# A minibinder against a Lactiplantibacillus zinc-ribbon protein

The site on this zinc-ribbon domain-containing protein from Lactiplantibacillus posed a mixed chemical problem. One small helical binder had to cover aromatic side chains on a β-sheet while also meeting a cysteine-bearing loop, where nonpolar residues lay among hydrogen-bonding groups.

Target sequence: MLNERYRVCPNCQYENLQDANFCLNCGNKLSTADEKLRLPNSGDQHFLHPGVQLDESEQAIVDQLVITNGTVPNGYTRVTAVFATGDNQGERGYKGAWEDLNVNLWRLCVGNHYDGVANLKIVPTVQGDRIRLFGYADGLKKA

Starting binder, 76 residues: GFIRAVKRNMKMAKKMPGRMGRAYRKLLRRELRILRKLKREGVSKAEIKKFFLQFLYKNGLSPAFFPYDPNEDDDN

The two are predicted to dock like this:
């Protein structure tokens, strides 16, 4: 299990990336004085791997995430609504857009310390070969 | 620049109904507010770019939605 560092904004308590110099929620200046350490998650999870290249640390976290269009699984709680997008940029049809959406869901979960998402709804838009997906879901934490 | 890229996406977000549209508009309004704040405070373009990319990452947004010209002036 890997420990993760992040920064907590003193103005609004939003959890930011380790190297964020400005809060992503309110814009307040951040520094190393705002750093906290997150303990690793302990559960195993199953999810799709669309072939995105990840480093070893990222892959271990992604392998543990729950991503489902079903209801909140036992042992998890909903903590917030989340939004994500996918864009195939005109390549590989719907599959390309779906893969980009999954990458963005993984990054969102890693960056916010969510253990997954549930009740995922997806609305596509298509313009020629370009397919864009808009995803809306419940962010999860283990209970 | 960065503000113009977000404004283009706000046009799309204004056409989206329901909870999804409200969520997207909320994210984009927050991003615009902070980008404008950082610009007013004289934060360097390099630091504003770092914030912009971190915002996309943390909020699950595809960078392809937000193409920007680094030489383009946001005031125009």
């Amino acid at each position: 299990m890997l420990n993760e560092r992040y920064r907590v904004c003193p103005n609004c308590q939003y959890e930011n990336l380790q190297d964020a110099n400005f809060c992503l929620n309110c814009g307040n200046k951040l520094s190393t004085a705002d750093e906290k350490l997150r303990l690793p998650n302990s559960g195993d999870q199953h999810f799709l791997h669309p072939g995105v290249q990840l480093d070893e640390s990222e892959q271990a976290i992604v392998d543990q995430l729950v991503i489902t269009n079903g209801t909140v699984p036992n042992g998890y709680t909903r903590v917030t609504a989340v939004f994500a997008t996918g864009d195939n940029q005109g390549e590989r049809g719907y599959k390309g857009a779906w893969e980009d959406l999954n990458v963005n869901l993984w990054r969102l979960c890693v960056g916010n310390h969510y253990d997954g998402v549930a009740n995922l709804k997806i609305v596509p838009t298509v313009q020629g070969d370009r397919i864009r997906l808009f995803g809306y879901a419940d962010g999860l934490k283990k209970a | 620049g960065f503000i113009r890229a977000v404004k283009r996406n706000m046009k799309m977000a204004k056409k989206m109904p329901g909870r999804m549209g409200r969520a997207y508009r909320k994210l984009l309004r927050r991003e615009l507010r902070i980008l404008r704040k950082l610009k007013r405070e004289g934060v360097s373009k390099a630091e504003i770019k770092k914030f912009f990319l971190q915002f996309l990452y943390k909020n699950g947004l595809s960078p392809a939605f937000f193409p920007y010209d680094p030489n383009e002036d946001d005031d125009n």

All structures and binding effects were computed rather than measured, and may be mistaken. Each round made substitutions in the parent sequence, meaning the best binder so far, and only improvements were carried forward. Residues belong to the binder unless assigned to the target.

## The aromatic face of the sheet

Round 1 introduced M20L+N59I. In helix 2, M20 had touched target F83, V123, F134 and Y136, while N59 in helix 3 made only glancing contacts. The pair presumably made the binder inferior to the parent sequence. L20 lay against target A81, Y136 and A137, and I59 remained peripheral, leaving the cause unclear.

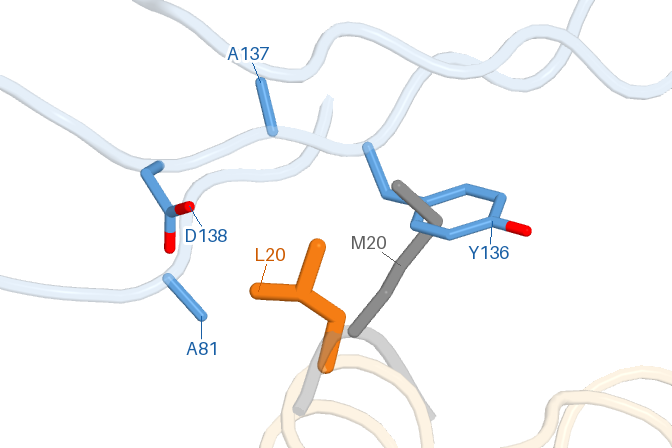
M20L near target A81, Y136 and A137, with the old binder overlaid on the new pose (old side chain gray, new orange, target residues blue). Dashes in these pictures mark polar contacts in a single prediction; only those that persist from model to model count as bonds in the text.

In round 2, Y24W+L61M changed helix 2 and loop residues that both touched target F83, with Y24 also reaching target F134. Binding was predicted to remain about the same, so the parent sequence stayed. W24 kept both aromatic partners, perhaps preserving the fit, while M61 grazed target T85 and N104.

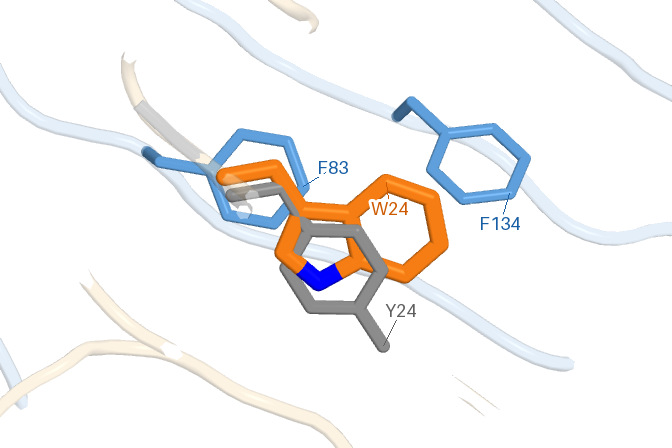
Y24W beside target F83 and F134.

Round 3, M20E+L61G, replaced two nonpolar neighbours of target F83. For modelled binding, the pair was harmful. E20 retained only target Y136, and G61 scarcely met the surface. Placing a carboxylate near a hydrophobic patch while removing the leucine side chain probably weakened packing.

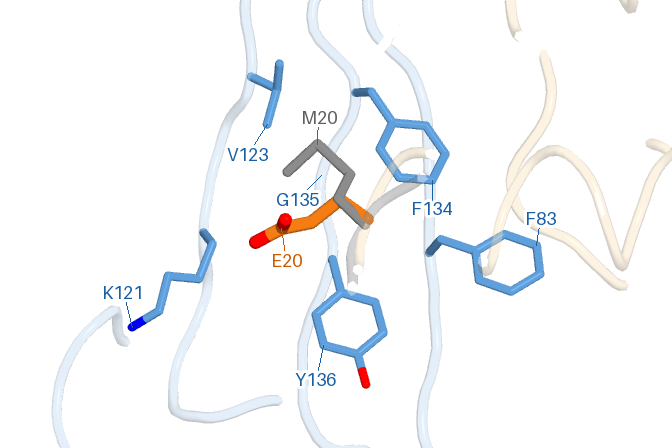
M20E near target F83, V123, F134 and Y136.

Round 4 brought R19K+P70E. R19 in helix 2 had rested on target Y136, whereas loop residue P70 had no steady partner. With both substitutions present, the binder's hold was expected to tighten, and both entered the parent sequence. Their contacts were unchanged and did not explain the gain.

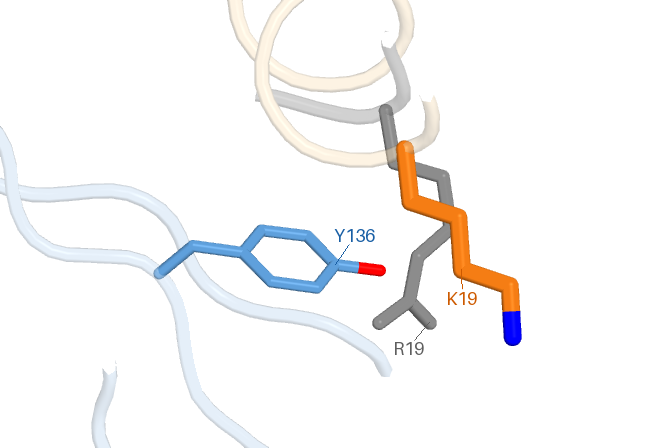
R19K beside target Y136.

Round 5 tested A23Y+Y57M. A23 in helix 2 had touched target Y136; Y57 in helix 3 had met target L17, P50 and R107 and hydrogen-bonded to the target's L48 backbone. The prediction amounted to a loss for binding. Y23 gained sheet contacts, but M57 kept only target R107, a sacrifice that may have outweighed them.

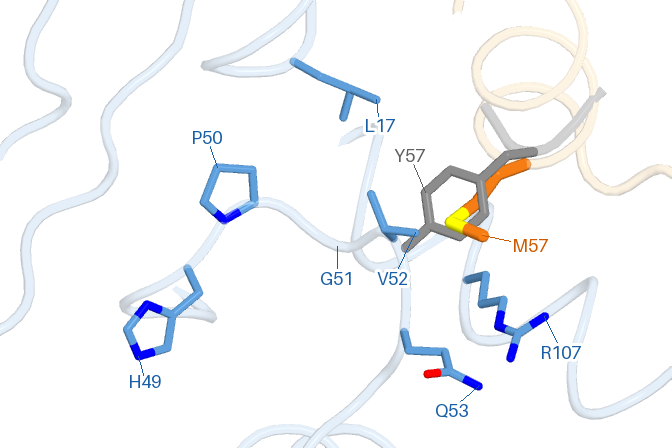
Y57M near target L17, P50 and R107.

## The zinc-ribbon loop

In round 6, I34D+L38E altered helix 2, where I34 had covered target N25, C26 and G27, and L38 had met target F22. In the model, this rendered the binder far less adherent. No reliable pose emerged, plausibly because burying carboxylates in place of hydrocarbon carries a high desolvation cost.

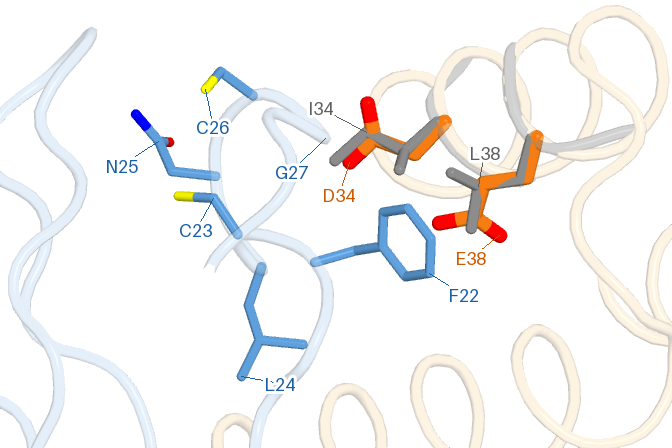
I34D+L38E overlaid on the earlier design's pose, beside target F22 through G27.

Round 7, L38Y+Q54T, again changed that neighbour of target F22, along with a helix 3 glutamine that touched target L17, A20 and L24 and hydrogen-bonded to target D19. The resulting binder was presumably far inferior to the parent sequence. Y38 added target G27, but T54 retained only target L24, suggesting that threonine lacked the necessary reach.

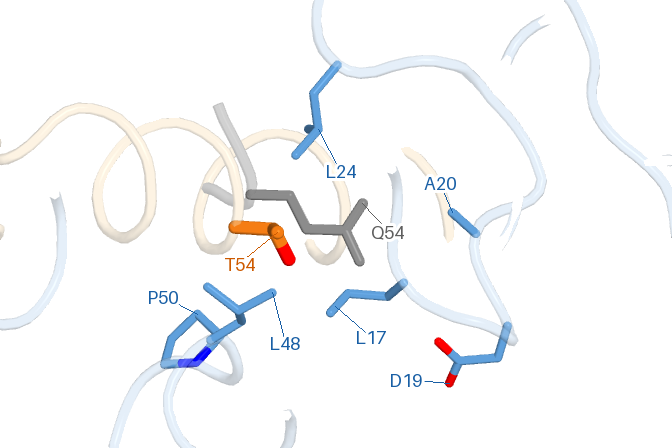
Q54T near target L17, D19, A20 and L24.

Round 8, K37V+Q54I, replaced the same glutamine and a helix 2 lysine hydrogen-bonded to the target's G27 backbone. The pair was predicted to weaken binding greatly. V37 had no steady partner and I54 kept only target L24. Neither side chain could form hydrogen bonds, which probably contributed.

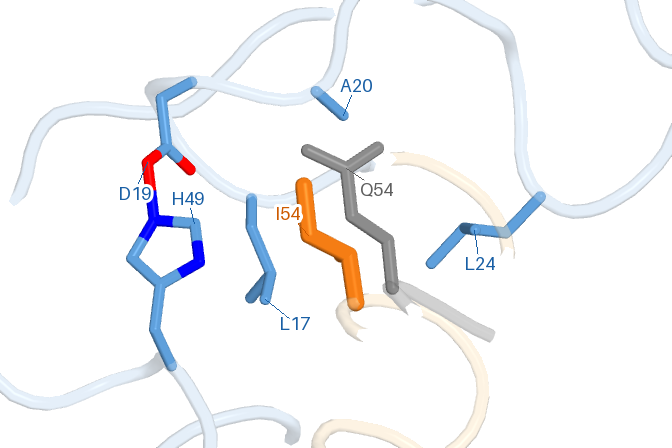
Q54I near target L17, D19, A20 and L24.

## The binder's loops and their flanking helices

Round 9 introduced G18K+F65A. G18 in helix 2 had no steady contact, while loop residue F65 had lain across target T85, D87, R132 and F134. For modelled binding, the pair was beneficial, and it joined the parent sequence. K18 remained free and A65 kept only target T85, but M16 and P17 now reached target Y136. Removing the ring may have let the binder resettle, or lysine may have steadied the helix.

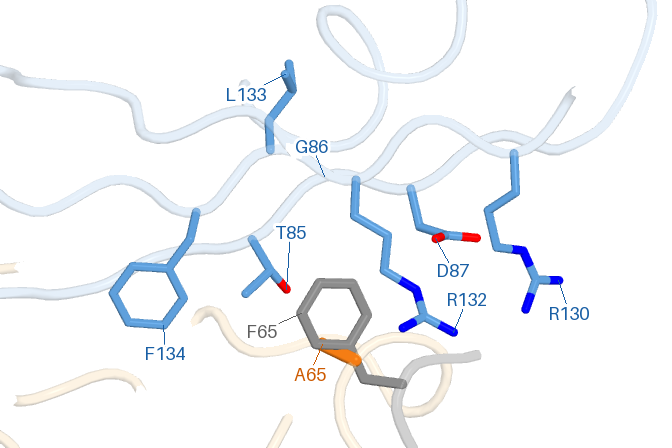
F65A near target T85, D87, R132 and F134.

In round 10, F55M+L61I changed a helix 3 contact with target L24 and a loop contact with target F83 and A84. With these substitutions, the hold was expected to loosen sharply. M55 only brushed target L24, and I61 shifted to target T85. Losing the ring, or introducing β-branching into the loop, may have spoiled the fit.

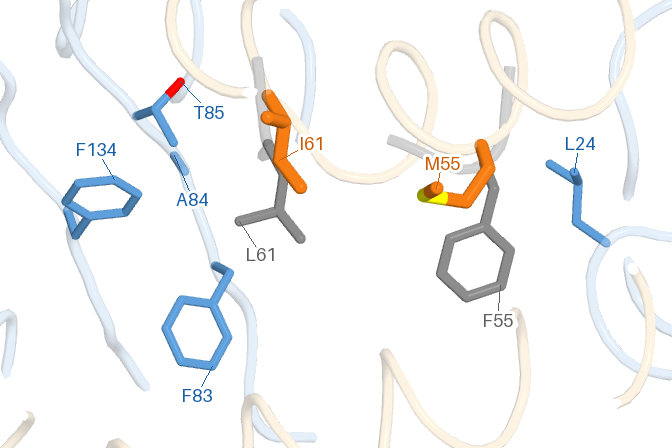
F55M+L61I near target L24, F83, A84 and T85.

Round 11 tested M16Y+K58V. Loop residue M16 had touched target F83, F134 and Y136. K58 in helix 3 had lain against target Y14, L24 and F47, hydrogen-bonding to the target backbone at E15 and G111. The computed result was a large loss for binding. Y16 met target V123 and F134, while V58 touched target L17 and L24 without those hydrogen bonds, a likely cost.

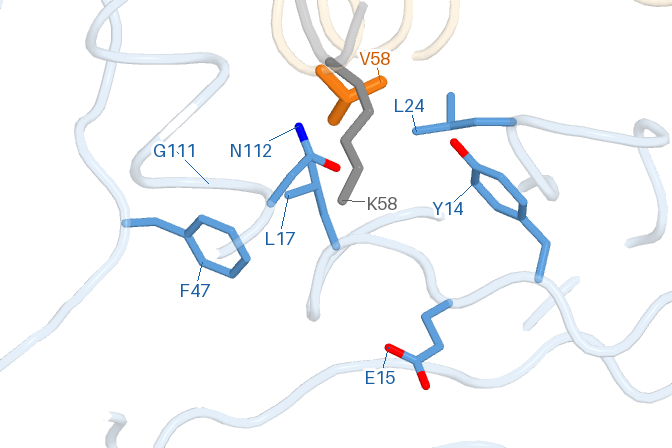
K58V near target Y14, E15, L24 and G111.

Round 12, Y24P+S62Q, replaced the tyrosine against target F83 and F134 and a loop serine hydrogen-bonded to target T85. The modelled binder became far less adherent. P24 lost target F134; Q62 kept the backbone bond to target T85 but turned its side chain toward target D100 and N104. Proline may also have distorted helix 2.

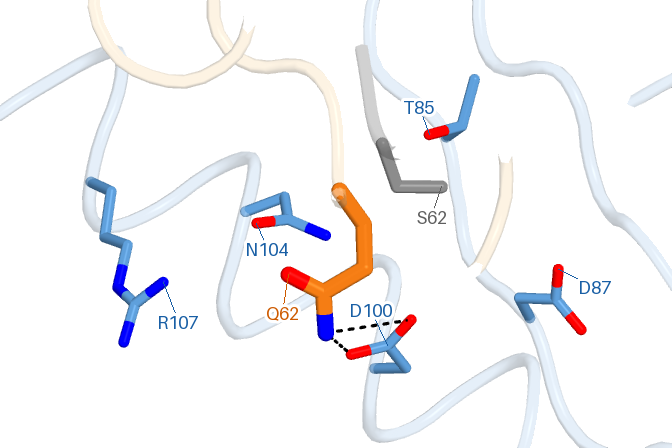
S62Q near target T85, D100 and N104.

In round 13, M16I+V43E changed the methionine on the target's aromatic patch and a loop valine against target F22. Binding was presumably far inferior to that of the parent sequence. I16 lost target Y136, while E43 still met target F22. Shorter reach and a charge against an aromatic ring were both plausible penalties.

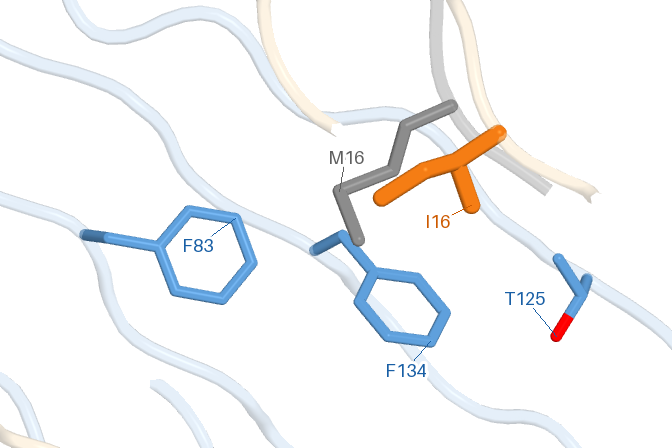
M16I near target F83, T125 and F134, with the old binder overlaid on the new pose.

## Along helix 3 and into the adjoining loop

Round 14, E47L+Q54N, altered helix 3 residues hydrogen-bonded to target N21 and D19, respectively. The pair was predicted to weaken binding greatly. L47 had no steady partner, N54 kept only target L24, and K50 lost its hydrogen bond to target D19. Asparagine preserved the amide but was apparently too short.

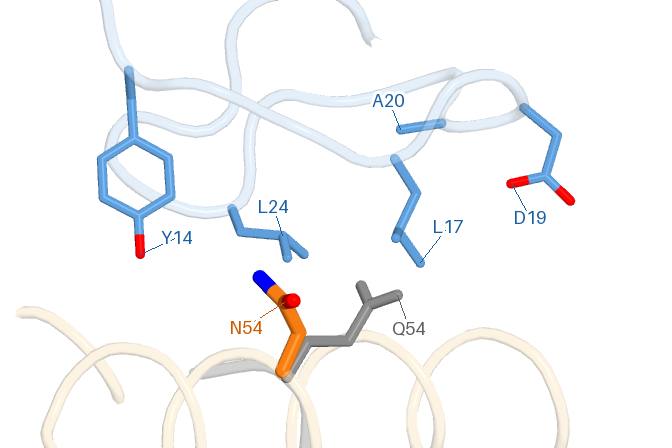
Q54N near target L17, D19, A20 and L24.

Round 15 brought K50R+L61P. K50 had formed a salt bridge with target D19, and L61 had touched target F83 and A84. For computed binding, the pair was very harmful. R50 preserved the lysine's interactions, whereas P61 moved to target T85, making a constrained loop the likelier cause.

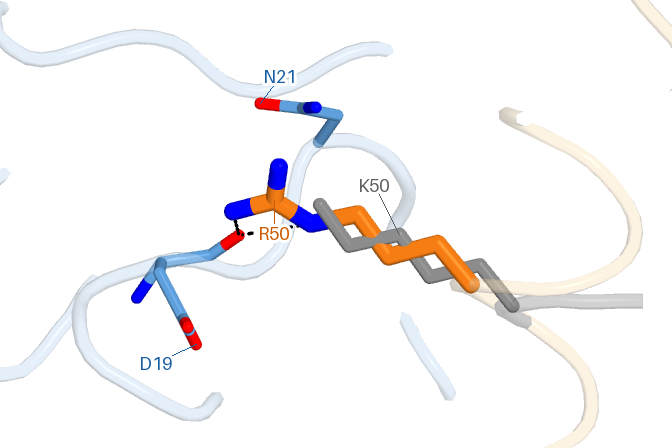
K50R beside target D19 and N21.

In round 16, L38I+K58Y changed the leucine against target F22 and the lysine bridging target E15 and G111. With both present, the hold was expected to loosen greatly. Most contacts survived, although the backbone hydrogen bond from position 58 to target N112 disappeared. The contacts explained little, but the lost charge may have mattered.

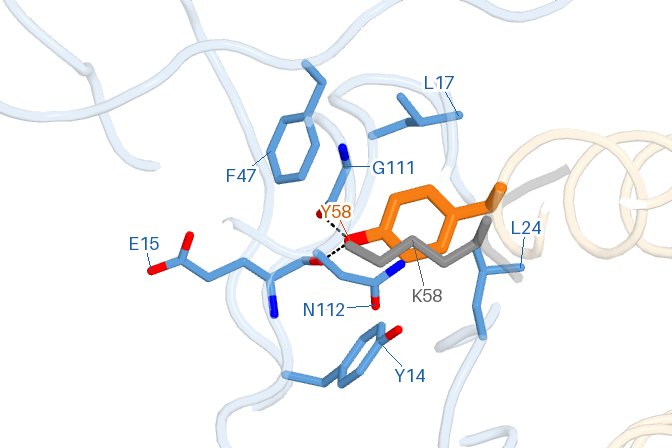
K58Y near target Y14, E15, G111 and N112.

Round 17 tested P17S+N59I. Loop residue P17 had rested on target Y136, while N59 had skimmed target F83 and L108. The prediction was a large loss for binding. S17 scarcely reached target Y136, I59 stayed peripheral, and K58 lost its bond to target E15. A looser loop or a disturbed end of helix 3 could have been responsible.

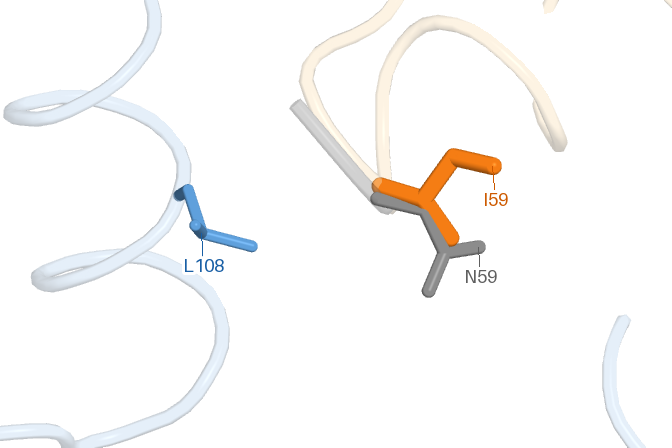
N59I beside target L108.

Round 18, K37R+G60S, changed residues hydrogen-bonded to the target backbone at G27 and T85, respectively. In the model, the binder became far less adherent. R37 switched to target C26, while S60 kept its backbone bond and added target A84 and L108. Those additions may have reflected crowding where the loop suited glycine.

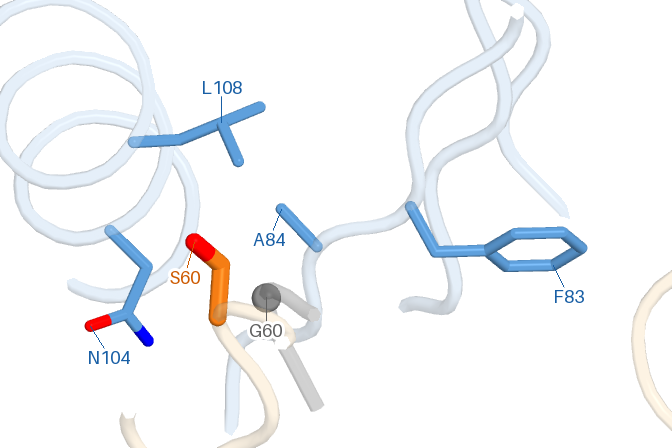
G60S near target F83, A84, N104 and L108.

## The interface as a whole

The best design carried G18K+R19K+F65A+P70E and was predicted to bind far better than the starting binder, with a confidently modelled interface.

Final sequence: GFIRAVKRNMKMAKKMPKKMGRAYRKLLRRELRILRKLKREGVSKAEIKKFFLQFLYKNGLSPAAFPYDENEDDDN

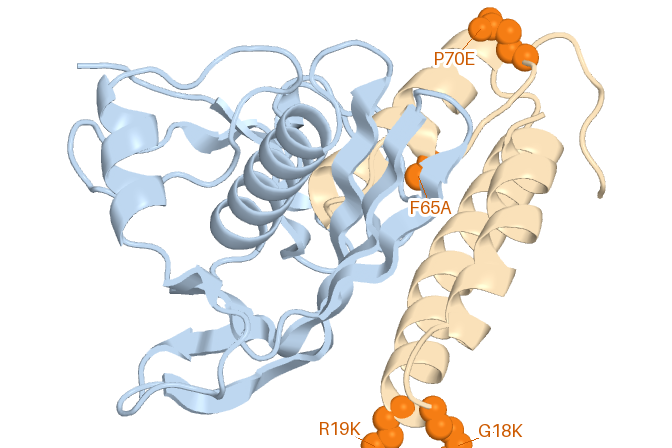
The final complex, with the target pale blue, the binder pale orange and side chains differing from the start as orange spheres.

Because substitutions came in pairs, preferences at single positions remained inferences. Over target F83, F134 and Y136, the predictions favored a largely nonpolar cover of M16, P17, M20, an aromatic residue at 24 and L61. Along target F22 through G27, they favored hydrophobic I34, L38, V43 and F55.

The polar positions appeared to need reach: glutamine at 54 for target D19, lysine at 58 for the target backbone at E15 and G111, and K37, E47 and K50 along the zinc-ribbon loop. Small G60 and S62 suited hydrogen bonding to target T85, and alanine at 65 was favored together with lysine at 18, despite its smaller footprint.

The predictions disfavored variants that put carboxylates against nonpolar patches, introduced proline at 24 or 61 or isoleucine at 59, or replaced Q54 or K58.